Scientist: The target is the NTP pyrophosphohydrolase MazG putative catalytic core domain-containing protein from Streptomycetaceae.

Target sequence: MADRTWEQVDRLRKWLDEEAAEASPADVRLLRVLKIGEEFGEAAEALHGALGANPRKGRSHDWPDVQKELADVIVTAMVALATISPDARHVFDERLDALVDRVLPQSGS

Starting binder: SARERLIEEIKDLADSTQRRYKKVKGDNPLYAGLSDDEILAAAEAAVANGDDPGDPDIVDLFILAFFVTYRDLLLALVAELEAQL

Predicted structure:
């Protein structure tokens, strides 16, 4: 499962690299990290629409819309990580394991 | 040049952020008439006052503060990169 996900992310990264072939690696890294903020902005707009603070406007979005935008945030961040790391899966797995170990207590029972 | 294309890409991110800022701001009558500085000050006050982060109006305020901040950082980066050309 995880291997297929990172393989597909790497295919996306390679496709994007072809479009950016003339750009320096430093400029590519900068843009791909900044793009995460763009995708978060889309998620934030969907959240605004789902909460519907203005009753006259109603709700322009629903929670499935928020879910879709969160998936885009995740994919974009994975592409950015794959751009700056030769082994993005290992970096991600180590960070996830570290967070699990720190936050989730071991049961003594 | 590739650097000039990078600058245009970052400008595009700032433009889309500005459009979202205007849309969300215009949709909330509490904030529609506030300046950028008033939005940022209101967000700071909401943190200081311990306002409810589950309140949709408070959520909108922090969304707006994010858009203003992110847009301004992108534009500052554009200015720096253009000065290097």
């Amino acid at each position: 499962m995880a291997d297929r996900t990172w393989e597909q992310v790497d295919r996306l990264r390679k496709w994007l690299d072809e479009e950016a072939a003339e750009a320096s690696p430093a400029d590519v890294r900068l843009l791909r990290v900044l793009k995460i903020g763009e995708e978060f902005g889309e998620a934030a707009e969907a959240l605004h629409g789902a909460l519907g603070a203005n009753p006259r406007k109603g709700r322009s979005h629903d929670w499935p819309d928020v879910q879709k935008e969160l998936a885009d945030v995740i994919v974009t961040a994975m592409v950015a990580l794959a751009t700056i790391s030769p082994d993005a899966r290992h970096v991600f797995d180590e960070r996830l394991d570290a967070l699990v170990d720190r936050v989730l207590p071991q049961s003594g029972s | 040049s590739a650097r000039e294309r990078l600058i245009e890409e970052i400008k595009d991110l700032a433009d889309s952020t500005q459009r979202r800022y205007k849309k969300v701001k215009g949709d909330n009558p509490l904030y529609a008439g506030l300046s950028d500085d008033e939005i940022l000050a209101a967000a700071e006050a909401a943190v200081a006052n311990g306002d409810d982060p589950g309140d949709p109006d408070i959520v909108d305020l922090f969304i707006l503060a994010f858009f203003v901040t992110y847009r301004d950082l992108l534009l500052a980066l554009v200015a720096e990169l253009e000065a290097q050309l």

Colleague: The structures and binding effects, however plausible, are computed rather than measured.

Scientist: The first trial changes the binder's Leu13 to Ile in helix 1 and Ala32 to Pro in a loop. What happens?

Colleague: The pair is predicted to improve binding and joins the parent sequence. Branched Ile13 keeps leucine's contacts with the target's Leu34 and Glu38 and adds Lys35, although binder Tyr70 loses a hydrogen bond to the Glu38 backbone. Position 32 has no steady target contact either way, but proline may stiffen the loop, so either substitution could be responsible.

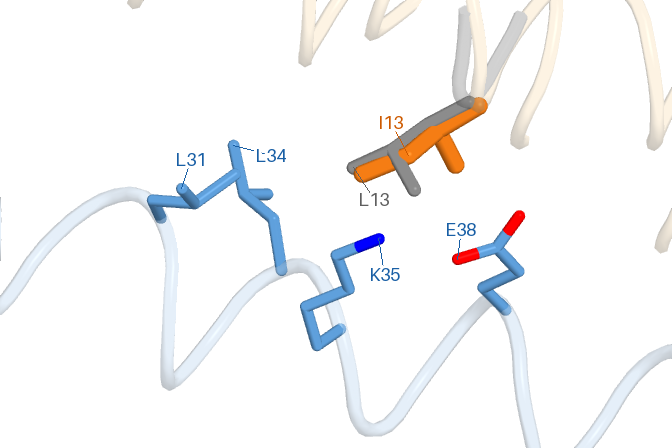
Leu13 to Ile near target Leu31, Leu34, Lys35 and Glu38, with the old side chain gray, the new one orange and target residues blue. The close-ups each come from a single predicted structure, whose polar contacts are dashed; the text counts only contacts that most of the models share.

Scientist: What about Arg3 to Tyr in helix 1, with Leu74 to Tyr in helix 3?

Colleague: Predicted binding is greatly reduced. Uncharged Tyr3 gives up arginine's salt bridge to the target's Asp27. Tyr74 still meets target Leu34, but its bulk may displace binder Tyr70, which loses its hydrogen bond to the Leu34 backbone and its contact with Gly37.

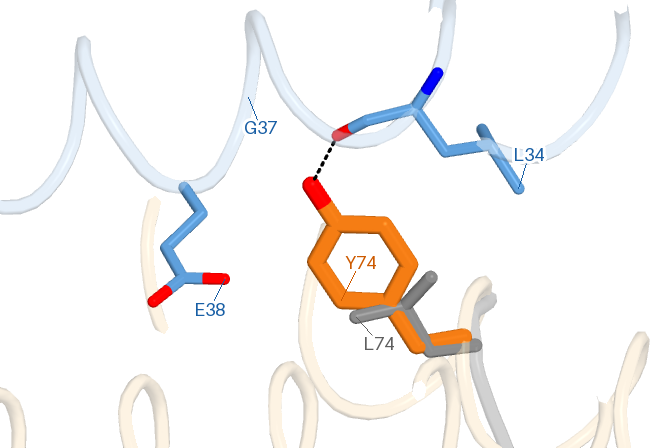
Leu74 to Tyr near target Leu34, Gly37 and Glu38.

Scientist: And Pro56 to Leu with Phe67 to Met, both in helix 3?

Colleague: That comes out far behind in the prediction. Leu56 retains proline's contacts with the target's Leu51 and Ala53. However, Phe67 lies against target Gly41 and Ala44, whereas Met67 touches Glu45 instead. A flat ring may cover those small residues better, though the substitutions aren't tested separately.

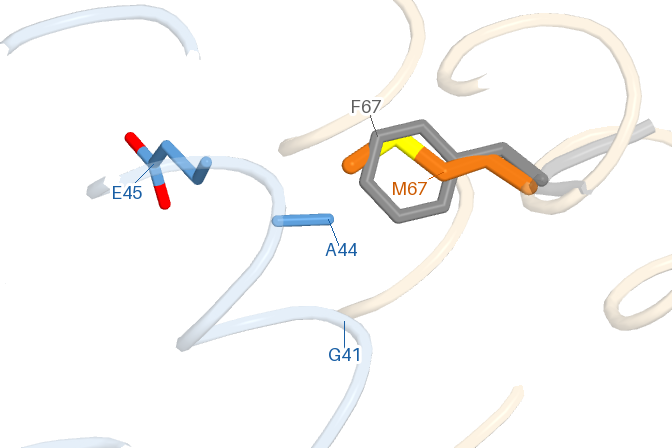
Phe67 to Met near target Gly41, Ala44 and Glu45.

Scientist: What does Val68 to Ile do by itself in helix 3?

Colleague: Predicted binding is essentially unchanged, and the parent sequence keeps valine. Neither side chain makes steady contact with the target, so the extra carbon presumably adds little.

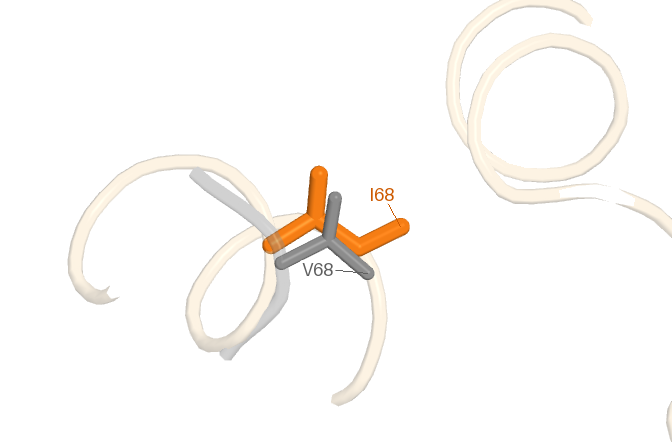
Val68 to Ile, with no target residue close enough to draw.

Scientist: Suppose we take Ile10 to Val in helix 1 and Asn28 to Ser in the following loop?

Colleague: Together they are predicted to impair binding severely. The shorter Val10 still reaches target Leu34, while position 28 goes from grazing target Ala53 to grazing His48. Those modest changes don't explain the drop, though helix 3 may shift: binder Pro56, Asp60 and Phe67 each lose a contact.

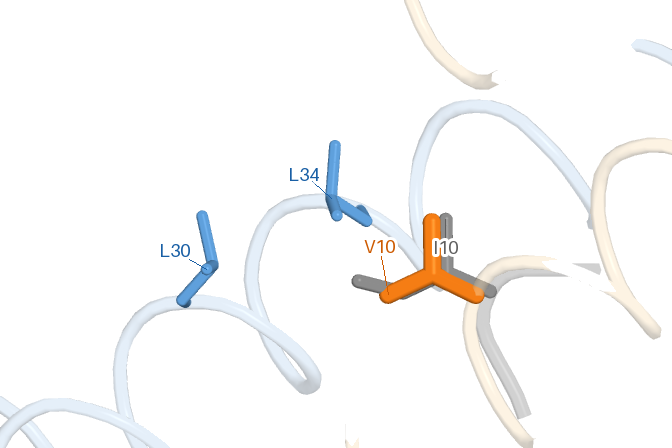
Ile10 to Val near target Leu30 and Leu34.

Scientist: How about Arg20 to Glu in helix 1, with Tyr70 to His in helix 3?

Colleague: Predicted binding is reduced. Arg20 forms salt bridges with the target's Glu42 and Glu45, while Glu20 puts a negative charge beside them, probably causing repulsion. His70 stays against target Gly37 but lacks tyrosine's hydrogen bond to the Leu34 backbone. Binder Ser16 also loses its bond to target Glu38.

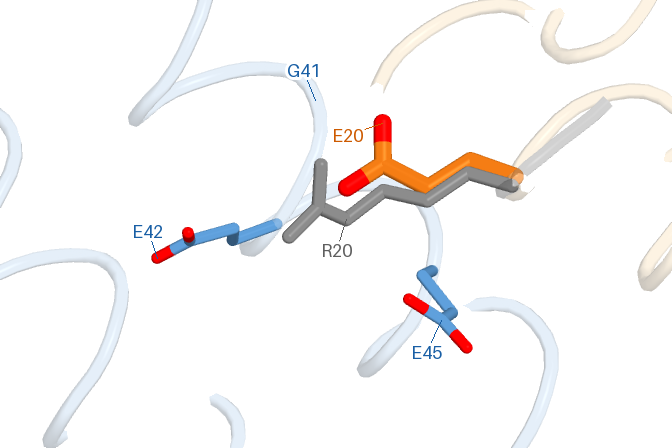
Arg20 to Glu near target Gly41, Glu42 and Glu45.

Scientist: What comes of Pro29 to Ser in the loop and Phe67 to Tyr in helix 3?

Colleague: This trial comes out ahead in the prediction, and both substitutions enter the parent sequence. Ser29 touches target Asn54, as proline does. Tyr67 preserves the ring's contacts with target Gly41 and Ala44 and adds hydrogen bonds to the backbone of Gly41 and Glu45. These may outweigh the lost salt bridge between binder Asp27 and target Lys57, though Ser29 could also contribute.

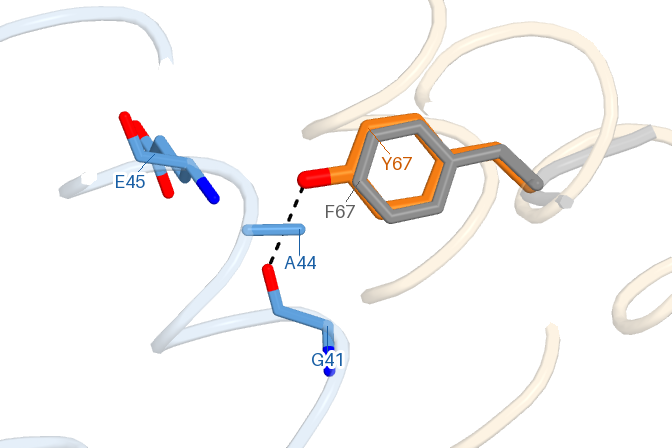
Phe67 to Tyr near target Gly41, Ala44 and Glu45.

Scientist: And Lys23 to Gly in helix 1, with Asp60 to Arg in helix 3?

Colleague: They are predicted to impair binding sharply. Gly23 loses lysine's faint contacts with target Glu45 and Ser60, and glycine tends to destabilize helices. Arg60, like aspartate, hydrogen-bonds to target His48, but its length and opposite charge may disturb its neighbors: binder Asp27 loses its close fit against His48 and its backbone bond to target Asn54.

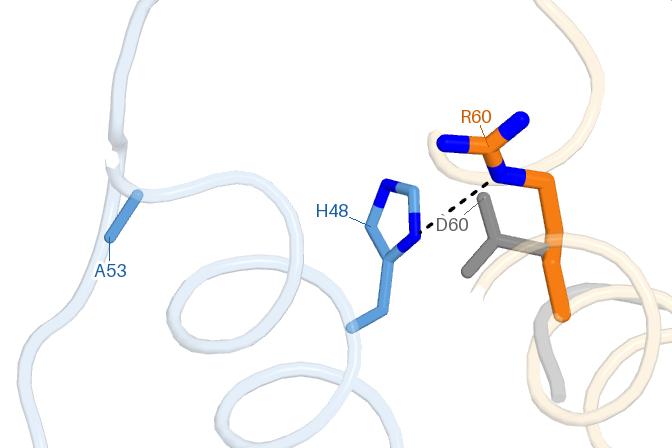
Asp60 to Arg near target His48 and Ala53.

Scientist: What about Asp60 to Glu with Leu77 to Asn, both in helix 3?

Colleague: The combination comes out behind in the prediction. Glu60 maintains the hydrogen bond to target His48, but binder Asp27 loses its own. Polar Asn77 trades leucine's contact with target Leu30 for Leu34, which binder Ile10 and Ile13 no longer touch. Both the histidine site and the hydrophobic patch appear disturbed.

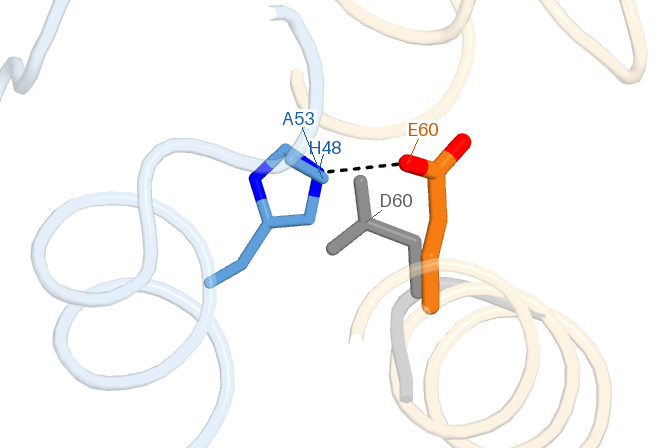
Asp60 to Glu near target His48 and Ala53.

Scientist: How do Arg3 to Asn and Ile13 to His fare in helix 1?

Colleague: Predicted binding is much reduced. Asn3 only brushes the target's Asp27, without arginine's salt bridge. The more polar His13 keeps target Leu34 and Glu38 but loses Lys35, and binder Ser16 stops bonding to Glu38. Either substitution could be costly.

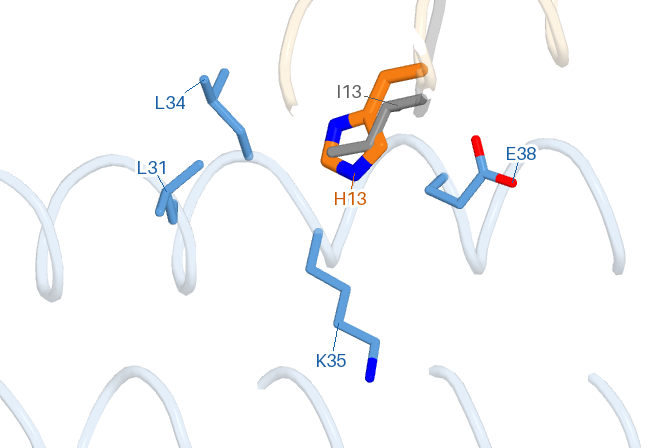
Ile13 to His near target Leu31, Leu34, Lys35 and Glu38.

Scientist: And Glu9 to Phe in helix 1, with Asp60 to Lys in helix 3?

Colleague: These fall far behind in the prediction. Phe9 rests against target Leu31, as glutamate does. Lys60 still touches target His48 and reaches Leu51, but its hydrogen bond moves from His48 to the Gly52 backbone. Binder Asp27 loses His48 too. Every longer replacement at 60 accompanies some loss between those two residues, suggesting that short aspartate fits best, though none is tested alone.

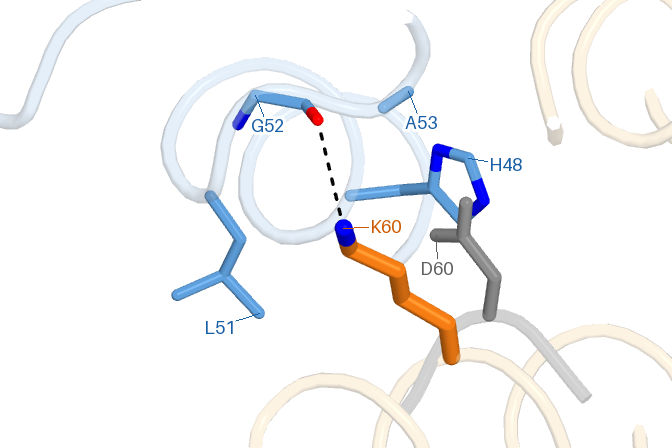
Asp60 to Lys near target His48, Leu51, Gly52 and Ala53.

Scientist: What happens with just Arg20 to Gln in helix 1?

Colleague: Predicted binding is about the same, so arginine stays. Gln20 touches target Gly41 and forfeits the salt bridges to Glu42 and Glu45, while binder Lys23 gains contact with Glu45. The bridges seem dispensable, so the earlier loss with Glu20 may reflect repulsion or the accompanying His70.

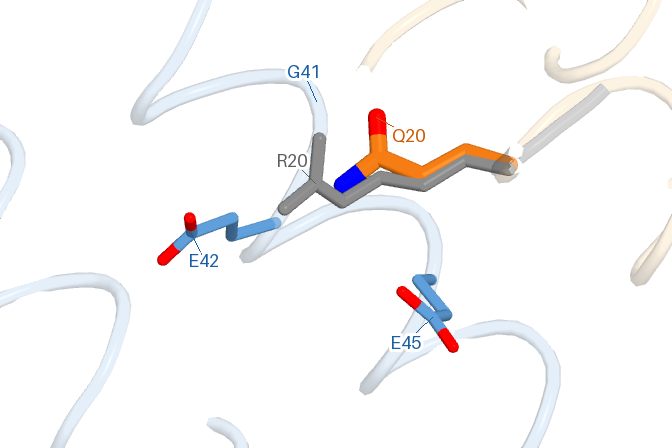
Arg20 to Gln near target Gly41, Glu42 and Glu45.

Scientist: And Tyr70 to Val alone, in helix 3?

Colleague: It is predicted to impair binding. Tyrosine touches target Gly37 and hydrogen-bonds to the Leu34 backbone, whereas valine makes no steady target contact and is probably too short. Binder Ser16 also loses its bond to target Glu38.

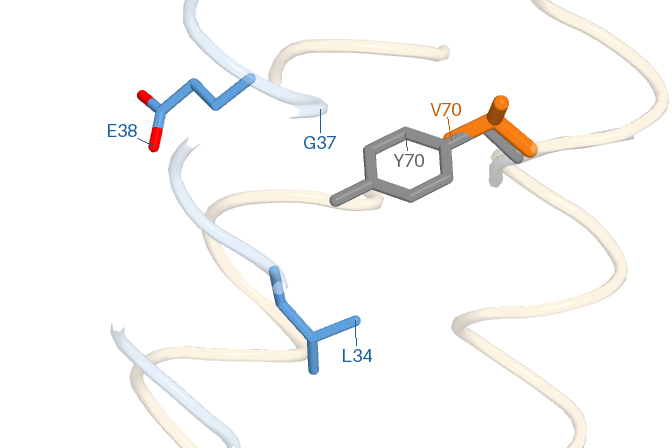
Tyr70 to Val near target Leu34, Gly37 and Glu38.

Scientist: What about Tyr70 to Phe?

Colleague: Predicted binding is improved, and Phe70 joins the parent sequence. It stays against target Gly37 without the bond to Leu34, and binder Lys23 gains contact with target Glu45. Taken with valine and histidine, this suggests that a large nonpolar ring is what counts. Tyrosine's hydrogen bond may not repay the cost of removing its hydroxyl from water.

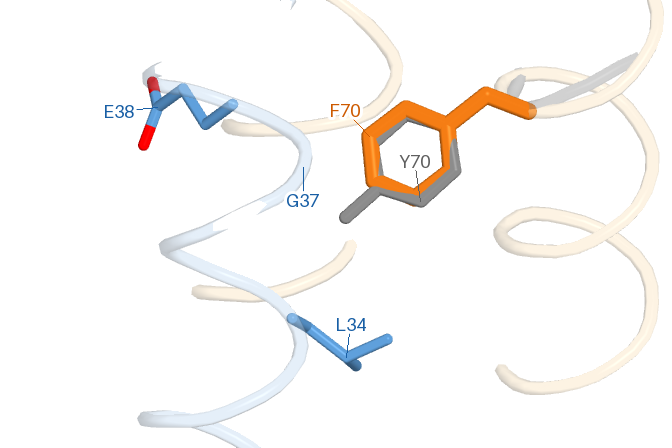
Tyr70 to Phe near target Leu34, Gly37 and Glu38.

Scientist: Suppose the binder has Asp27 to Ser in helix 1 and Asp57 to Trp in helix 3?

Colleague: That comes out behind in the prediction. Ser27 keeps the backbone bond to target Asn54 but loses aspartate's hydrogen bond and contact with His48. Trp57 lies against target Ala53 and Asn54, where aspartate only skims Ala53. The added surface may not compensate for losing the histidine.

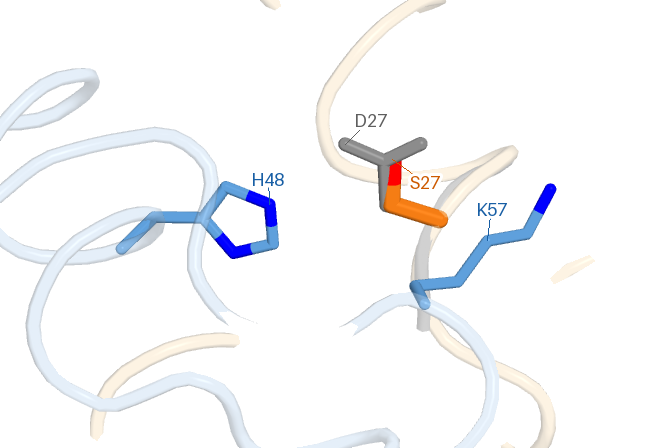
Binder Asp27 to Ser near target His48 and Lys57.

Scientist: And Lys23 to Phe in helix 1, with Tyr67 to Met in helix 3?

Colleague: The prediction is for reduced binding. Phe23 keeps lysine's contact with target Glu45 and adds His61. Met67 only grazes target Gly41, Ala44 and Glu45, without tyrosine's backbone hydrogen bonds. Both trials with methionine here suggest a preference for a ring, although each includes another substitution.

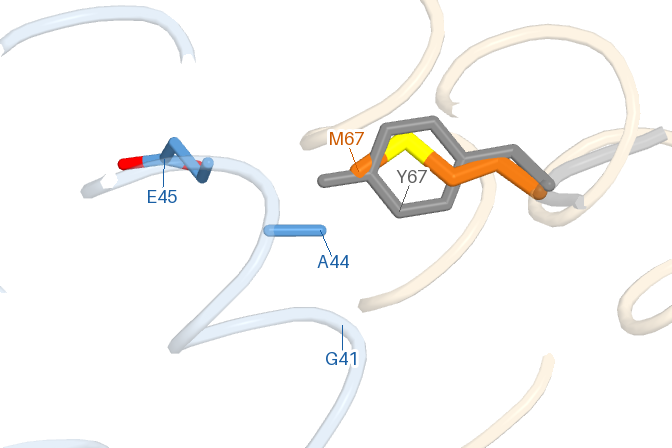
Tyr67 to Met near target Gly41, Ala44 and Glu45.

Scientist: What do Ala2 to Thr and Ile13 to Arg do in helix 1?

Colleague: They are predicted to impair binding heavily. Thr2 retains alanine's contact with target Ala23 but loses Glu22. Arg13 gains a salt bridge to target Glu38 and stays beside Lys35, yet leaves Leu34, and binder Ser16 loses its Glu38 bond. Hydrophobic contact may matter more here than a charge pair.

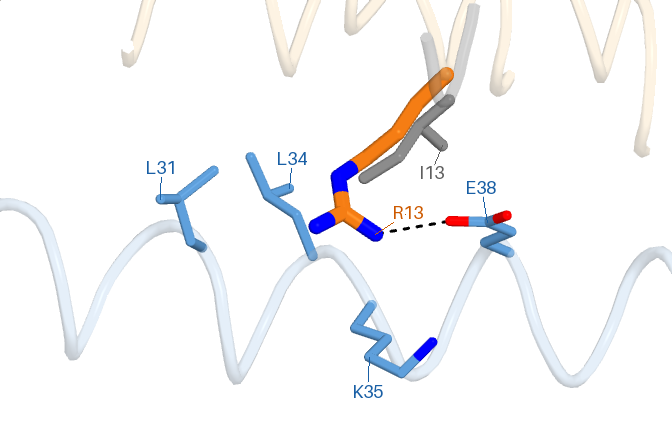
Ile13 to Arg near target Leu31, Leu34, Lys35 and Glu38.

Scientist: How about Asp57 to Tyr with Tyr67 to Arg, both in helix 3?

Colleague: The pair lands far behind in the prediction. In the parent sequence, Asp57 skims target Ala53 and Tyr67 bonds to the backbone of Gly41 and Glu45. The variant's position on the target is too uncertain for its contacts to explain the result.

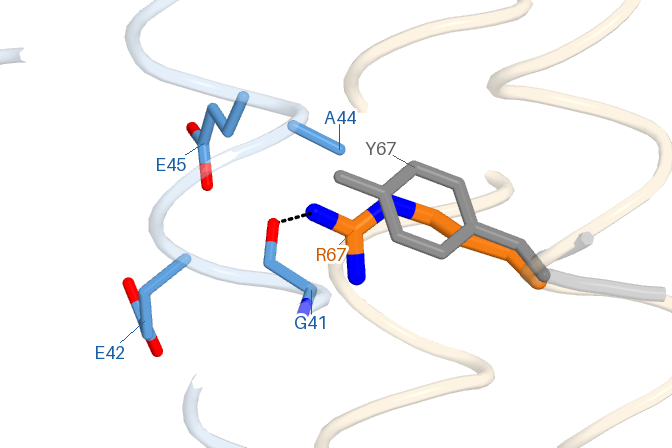
Tyr67 to Arg near target Gly41, Glu42, Ala44 and Glu45.

Scientist: Which design is best overall?

Colleague: The one carrying Leu13 to Ile, Pro29 to Ser, Ala32 to Pro, Phe67 to Tyr and Tyr70 to Phe. It comes out far ahead of the start in the prediction, with a confidently modelled interface.

Final binder: SARERLIEEIKDIADSTQRRYKKVKGDNSLYPGLSDDEILAAAEAAVANGDDPGDPDIVDLFILAFYVTFRDLLLALVAELEAQL

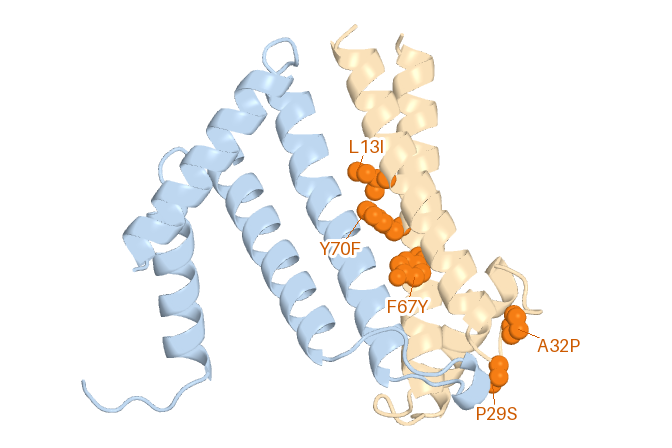
The final complex, with the target pale blue, the binder pale orange and side chains that differ from the start as orange spheres.

Scientist: So what does this target want from a binder?

Colleague: The predictions favor aliphatic side chains at binder positions 10, 13, 74 and 77, covering the target's Leu30 and Leu34. They favor rings over the target's glycines: Phe70 against Gly37, and Tyr67 against Gly41, where its hydroxyl can reach backbone. Among polar contacts, they favor binder Asp27 and Asp60 bonding to target His48, Ser16 bonding to target Glu38, and Arg3 pairing with target Asp27. Position 20 accepts arginine or glutamine.

They argue against a small side chain at 70, losing the ring at 67, polar residues at 13 or 77, longer residues at 60, and negative charge at 20 beside the target's glutamates. The lesson at 70 is the firmest, since most others rest on paired substitutions.